# Editing a nanobody against a bacterial MAPEG family protein

Target sequence: MSNTAIALLGFTSWTLLLASTIAMMRGFLSMKGDHALNSYSPDGADVSAFSNRLCRAHANCLENLPLFAVIGLYALITQQTSALDSLALVLLAARIGQSTIHLISTSVVAVMLRASFFSVQLGLMAWFIFNLI

Starting nanobody (VHH): QVQLVESGGGLVQPGGSLRLSCAASGSSISAYTMGWYRQAPGEQRESVASMYSDGRTYYADSVKGRFTISRDNAKNTVALQMNSLKPEDTAVYYCHAIPDKFPFFISYWGQGTQVTVSS

Computed backbone of the complex, before any changes:
Amino acid sequence: MSNTAIALLGFTSWTLLLASTIAMMRGFLSMKGDHALNSYSPDGADVSAFSNRLCRAHANCLENLPLFAVIGLYALITQQTSALDSLALVLLAARIGQSTIHLISTSVVAVMLRASFFSVQLGLMAWFIFNLI
Amino acid sequence: QVQLVESGGGLVQPGGSLRLSCAASGSSISAYTMGWYRQAPGEQRESVASMYSDGRTYYADSVKGRFTISRDNAKNTVALQMNSLKPEDTAVYYCHAIPDKFPFFISYWGQGTQVTVSS
Repeated sequence: MSNTAIALLGFTSWTLLLASTIAMMRGFLSMKGDHALNSYSPDGADVSAFSNRLCRAHANCLENLPLFAVIGLYALITQQTSALDSLALVLLAARIGQSTIHLISTSVVAVMLRASFFSVQLGLMAWFIFNLI
Repeated sequence: QVQLVESGGGLVQPGGSLRLSCAASGSSISAYTMGWYRQAPGEQRESVASMYSDGRTYYADSVKGRFTISRDNAKNTVALQMNSLKPEDTAVYYCHAIPDKFPFFISYWGQGTQVTVSS
């Protein structure tokens, strides 16, 4: 399996993990009677600071998954993964790093670190697109 | 372990004000999201207002502009100033604490204080 394919499944699995964590936390709190099942705010702000960070981290992954998925799947379908394979896992690592910092903190330092990780991802995706056209 | 005790509930006329207070003991509230939930008869508990450990706040749409949450980490208390009260605000109000770090799903509740808005 190519590094491009590994990075695609990795990004998707990471996004799925975040979504699953949201669902389990909400299910648990509702089963305890702490919160009505039908009243959760989409951004998790009504529950806790952690819930808010988790929902926002997941949303950011979900917003960017289609960008990487289209680039990576196009490379797979057209048998051009050699254009991505050396750096695809760097993109995945930057995504996981960004999300992890987001889960930990919302400080100015944390925001600057997340912006740096995100810039790496944007730069890599632009580079991949350039190499595929 | 965090123990929470509410006070300040009572009967008030529409348009009136009440200030609820919650005294915490057993641990500092400085690392907790502190909040207020309410439950009207026949309804499920709903989130009213919360304050994160970093000072950011959440308010339900139904109370924005009328309610203000505050905390005093030195006194280990959290308060809810309720202004422009409406009959729809009638409920038992509960103080709530949930950690901002692990374990981030273990919550603590007060006993509740009744707020009644009626002429």

The site on this MAPEG family protein combines two helical stretches, T21 to K32 and A49 to L54, with the loop between them and nearby T106. Residues are numbered sequentially along each chain, without an antibody numbering scheme.

All structures and binding changes here are computed, and none is confirmed by measurement. Every edit is in the binder, and each mutant is made from and compared with the baseline, the best design so far.

## Y52→F

How does binding shift, if at all, with Y52→F?

Prediction: It shifts upward, and this mutant becomes the baseline.

In CDR2, Y52 packs against target S48, A49 and N52 and hydrogen-bonds to the backbone of A45. Phenylalanine gives up that bond but rests against all four residues, suggesting that the ring matters more than the hydroxyl. Binder S50 now bonds to the A45 backbone, and binder R45 forms a backbone bond with target A36, although CDR3 loses contacts with target F28 and K32.

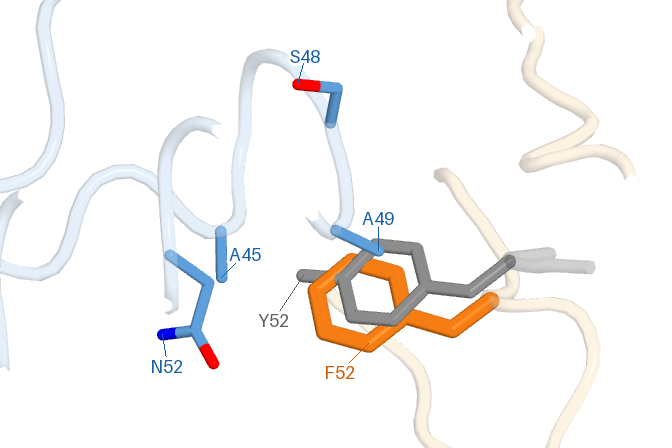
Y52→F beside target A45, S48, A49 and N52, with the old side chain gray, the new one orange and target residues blue. Each close-up shows one of several predicted models, with close polar atoms joined by dashes; a bond that most other predictions lack is treated as absent in the text.

## D54→P

Does D54→P strengthen or weaken the complex?

Prediction: It weakens it greatly, so the baseline stays.

D54 in CDR2 only grazes target T106, and proline makes no lasting contact. Binder S50 loses its bond to target A45, while CDR3 gains a few contacts. So light a touch hardly explains the drop; proline's restricted backbone may distort the CDR2 turn.

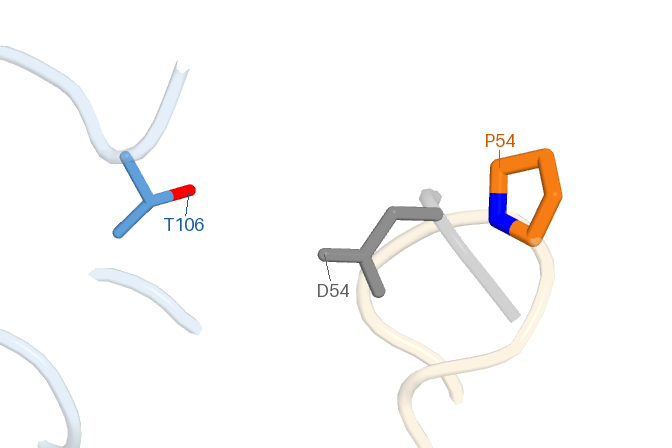
D54→P near target T106.

## Y58→F + D100→N

Should I worry that Y58→F + D100→N might wreck binding?

Prediction: Yes, binding worsens sharply, and both edits are dropped.

In the baseline, Y58 of CDR2 lies against target A45 and D46. D100 of CDR3 packs against target A49, and its backbone bonds to R53. The mutant cannot be placed reliably on the target, so its contacts are unknown. It lacks both a hydroxyl and a negative charge, and either loss could be responsible.

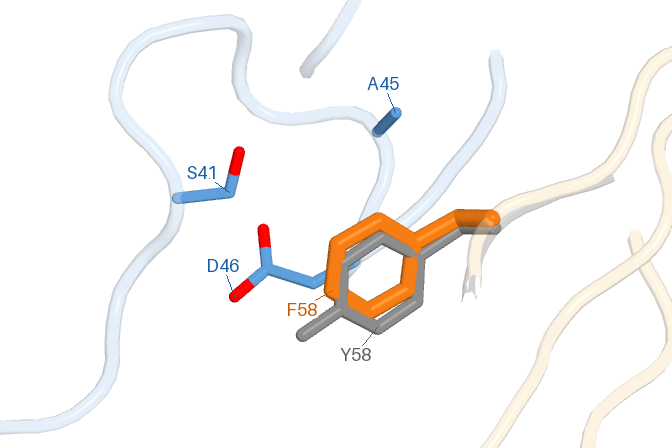
The Y58→F edit with target S41, A45 and D46.

## D100→W

Does D100→W improve binding, or is it a liability?

Prediction: It is a severe liability and is not kept.

Again, no trustworthy binding arrangement emerges. Tryptophan may be too bulky for the spot beside target A49, and it removes a negative charge near the positive target R53.

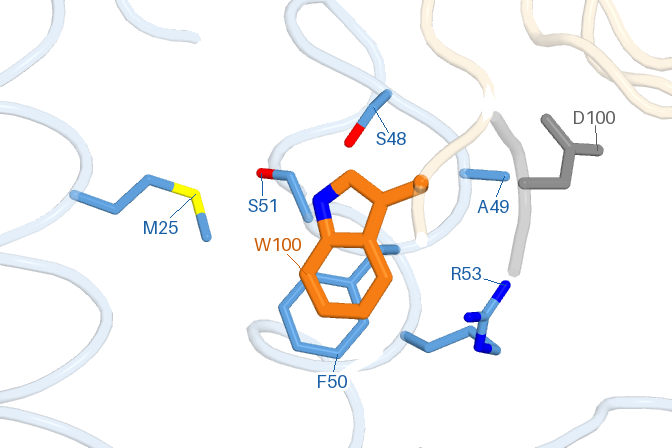
D100→W, overlaid on the earlier design's pose, among target M25, A49, F50 and R53.

## Y58→L

Which way, if any, does Y58→L move binding?

Prediction: Far downward, so Y58 stays.

Leucine only brushes target A45 and D46, where tyrosine packs. In the framework, binder R45 and S47 lose their bonds to the backbones of target A36 and D46, and gains at target F28 and D34 do not compensate. Tyrosine's long, flat side chain probably helps seat the binder along this loop.

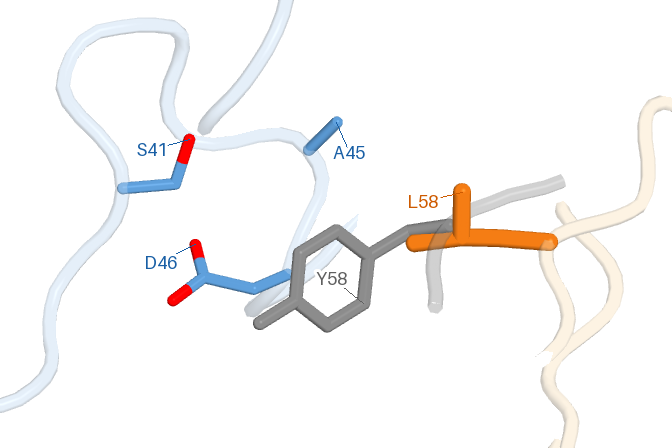
Y58→L beside target S41, A45 and D46.

## T33→S

Is the complex stronger or weaker with T33→S?

Prediction: Weaker, so the baseline keeps T33.

This CDR1 threonine bonds to the backbone of target A49 and packs against S48. Serine preserves the bond but loses the packing, which suggests that threonine's methyl group fills useful space.

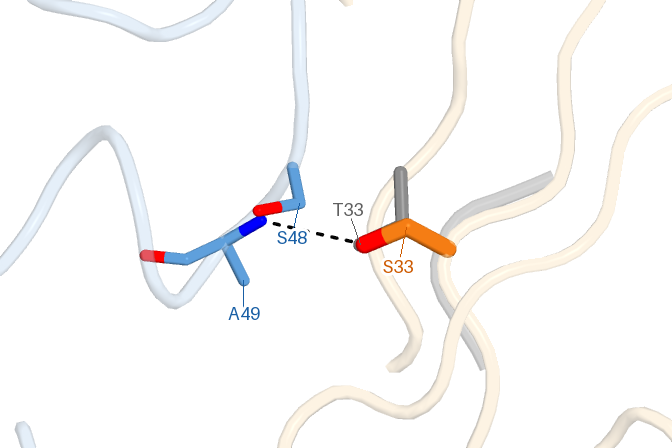
T33→S next to target S48 and A49.

## D54→E + I98→L

Is D54→E + I98→L cause for concern?

Prediction: Yes, binding is much worse, and neither edit is kept.

E54 loses aspartate's light touch on target T106. In CDR3, L98 adds target V47 to isoleucine's contact with S48. Despite other CDR3 gains, binder R45, S47 and S50 all lose hydrogen bonds to the backbone of the target loop. The binder may sit differently, but neither edit can be blamed alone.

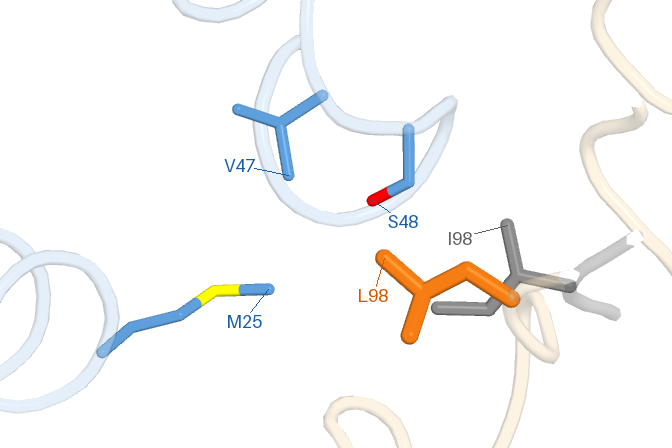
The I98→L edit with target M25, V47 and S48.

## F104→P

Is F104→P an improvement or a liability?

Prediction: It improves binding and joins the baseline.

F104 in CDR3 leans on target F50, whereas proline packs against target M25 and V47. Its compact ring suits these nonpolar side chains, and its rigidity may hold CDR3 in a favorable shape.

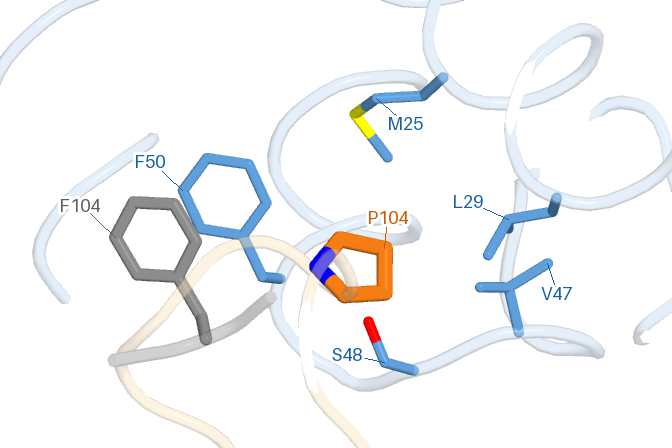
F104→P near target M25, V47 and F50, with the old binder overlaid on the new pose.

## S50→Q + P103→L

What shift in binding, if any, follows S50→Q + P103→L?

Prediction: It shifts upward, and both edits carry forward.

In CDR2, Q50 trades serine's bond to the backbone of target A45 for packing against D46. In CDR3, L103 keeps proline's contact with target F50 and also reaches T21 and M25. Broader coverage of this largely hydrophobic helical surface may help, but the credit belongs to the pair.

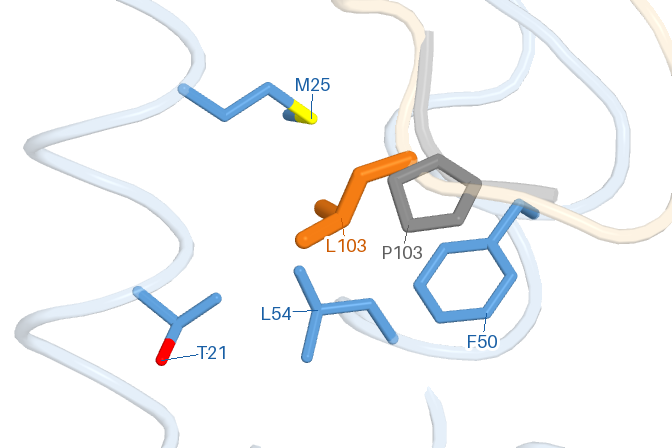
The P103→L edit among target T21, M25, F50 and L54.

## I98→V + L103→Y

Does I98→V + L103→Y strengthen or weaken the complex?

Prediction: It does neither appreciably, so the baseline stands.

The shorter V98 only skims target V47 and S48. Y103 retains target M25 and F50 and adds L29, V47 and S48, but leaves T21. Binder P104 loses target V47, while the backbone of binder K101 bonds to target R53. Gains and losses may cancel.

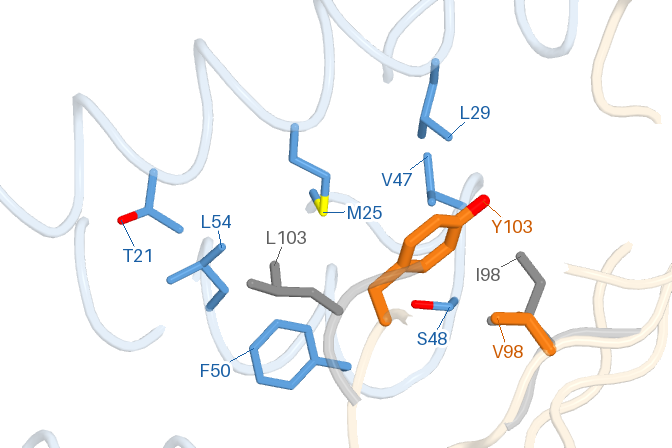
I98→V + L103→Y with target T21, M25, L29, V47, S48 and F50.

## F52→G

Should I fear for binding with F52→G?

Prediction: Yes, it falls steeply, so F52 stays.

Without a side chain, packing against target A45, S48, A49 and N52 shrinks to a faint touch on A49. Binder R56 loses its bond to target N52 and comes near the target's own R56, a like charge. A new bond from binder D54 to target T106 does not make up for this. The ring appears to be an anchor.

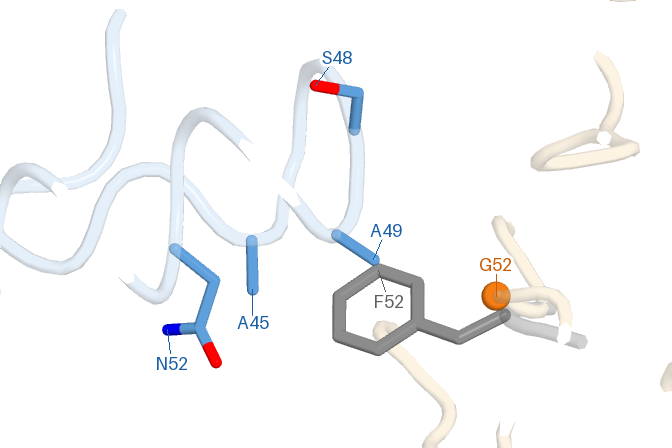
F52→G beside target A45, S48, A49 and N52.

## F102→Y

Does F102→Y help binding, or hinder it?

Prediction: Neither; it is about neutral and is not adopted.

Both rings make only glancing contact with target F50 from CDR3, so the added hydroxyl seems to have little to engage.

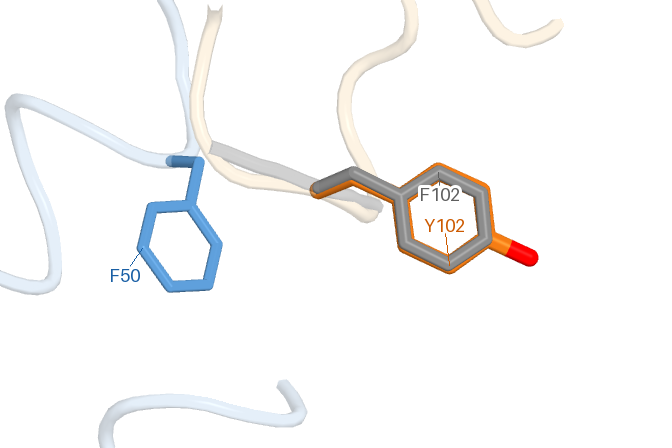
F102→Y near target F50.

## P104→L

How does binding respond to P104→L?

Prediction: It shifts downward, so P104 stays.

Leucine loses proline's hold on target M25 and V47 and finds no steady partner. Its neighbors rearrange: binder L103 leaves target T21, binder F105 moves from target F28 to M25, and binder F102 gains packing that includes target F50. Since proline outperforms both phenylalanine and leucine, loop shape probably matters more here than hydrophobic bulk.

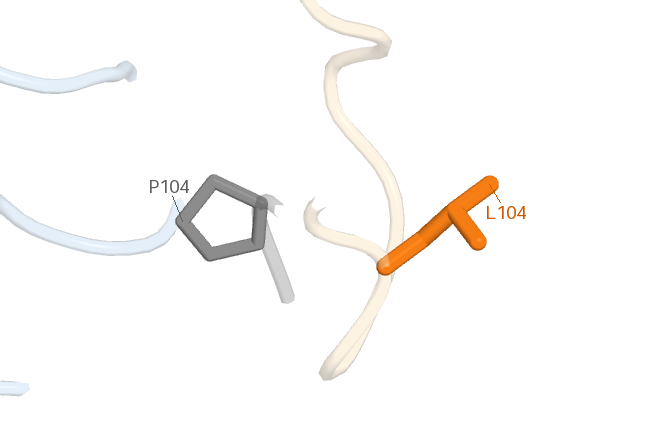
P104→L, with the old binder overlaid on the new pose and no target residue close enough to draw.

## F102→V

Does F102→V tighten or loosen the complex?

Prediction: It makes little difference, and the baseline keeps F102.

Valine grazes target F50 just as phenylalanine does. Tolerance of both tyrosine and valine suggests that this side chain contributes little to the interface.

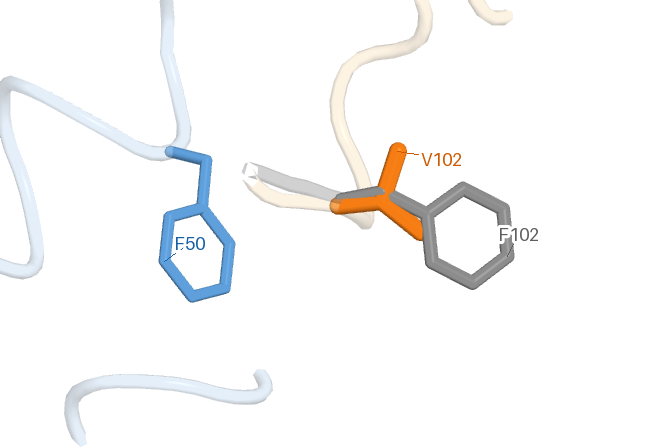
F102→V near target F50.

## L103→I

Need I worry about L103→I?

Prediction: No, it seems to leave binding alone, and the baseline is unchanged.

Isoleucine keeps target M25 and F50 but loses T21. That contact appears dispensable as long as the other two remain covered.

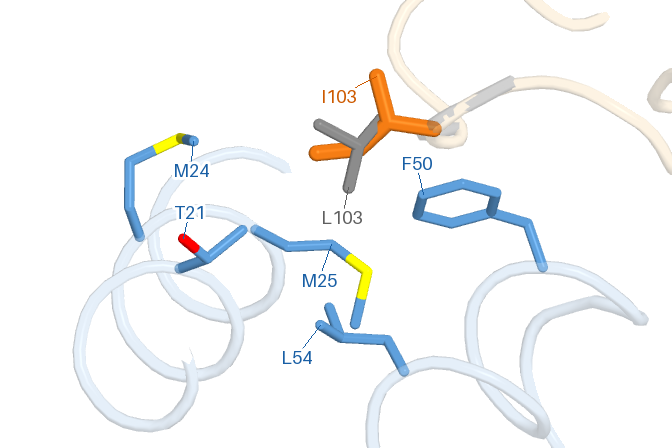
L103→I among target T21, M24, M25, F50 and L54.

## The resulting design

The best design carries S50→Q + Y52→F + P103→L + F104→P. It is predicted to bind far better than the starting nanobody, and its interface is modelled with confidence.

Final sequence: QVQLVESGGGLVQPGGSLRLSCAASGSSISAYTMGWYRQAPGEQRESVAQMFSDGRTYYADSVKGRFTISRDNAKNTVALQMNSLKPEDTAVYYCHAIPDKFLPFISYWGQGTQVTVSS

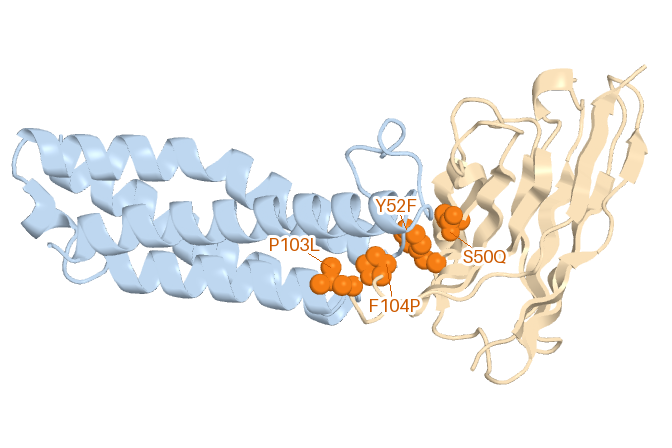
The final complex, with the target pale blue, the binder pale orange and side chains that differ from the start as orange spheres.

## What this target wants

The predictions favor close packing along target A45 to N52. That means phenylalanine at binder position 52, tyrosine at 58, and threonine at 33 for both its hydrogen bond and its packing. They also favor keeping binder D100 near target R53, and D54 in CDR2. Framework R45 and S47 bond to the backbone of the target loop, and several much poorer mutants lose those bonds.

On the hydrophobic patch of target M25, V47 and F50, the predictions favor proline at binder position 104 and leucine or isoleucine at 103, with L103 and Q50 supported only as a pair. Position 102 accepts phenylalanine, tyrosine or valine.

The edits they disfavor are glycine at 52, serine at 33, leucine at 58 or 104, proline at 54 and tryptophan at 100, along with the pairs Y58→F + D100→N and D54→E + I98→L.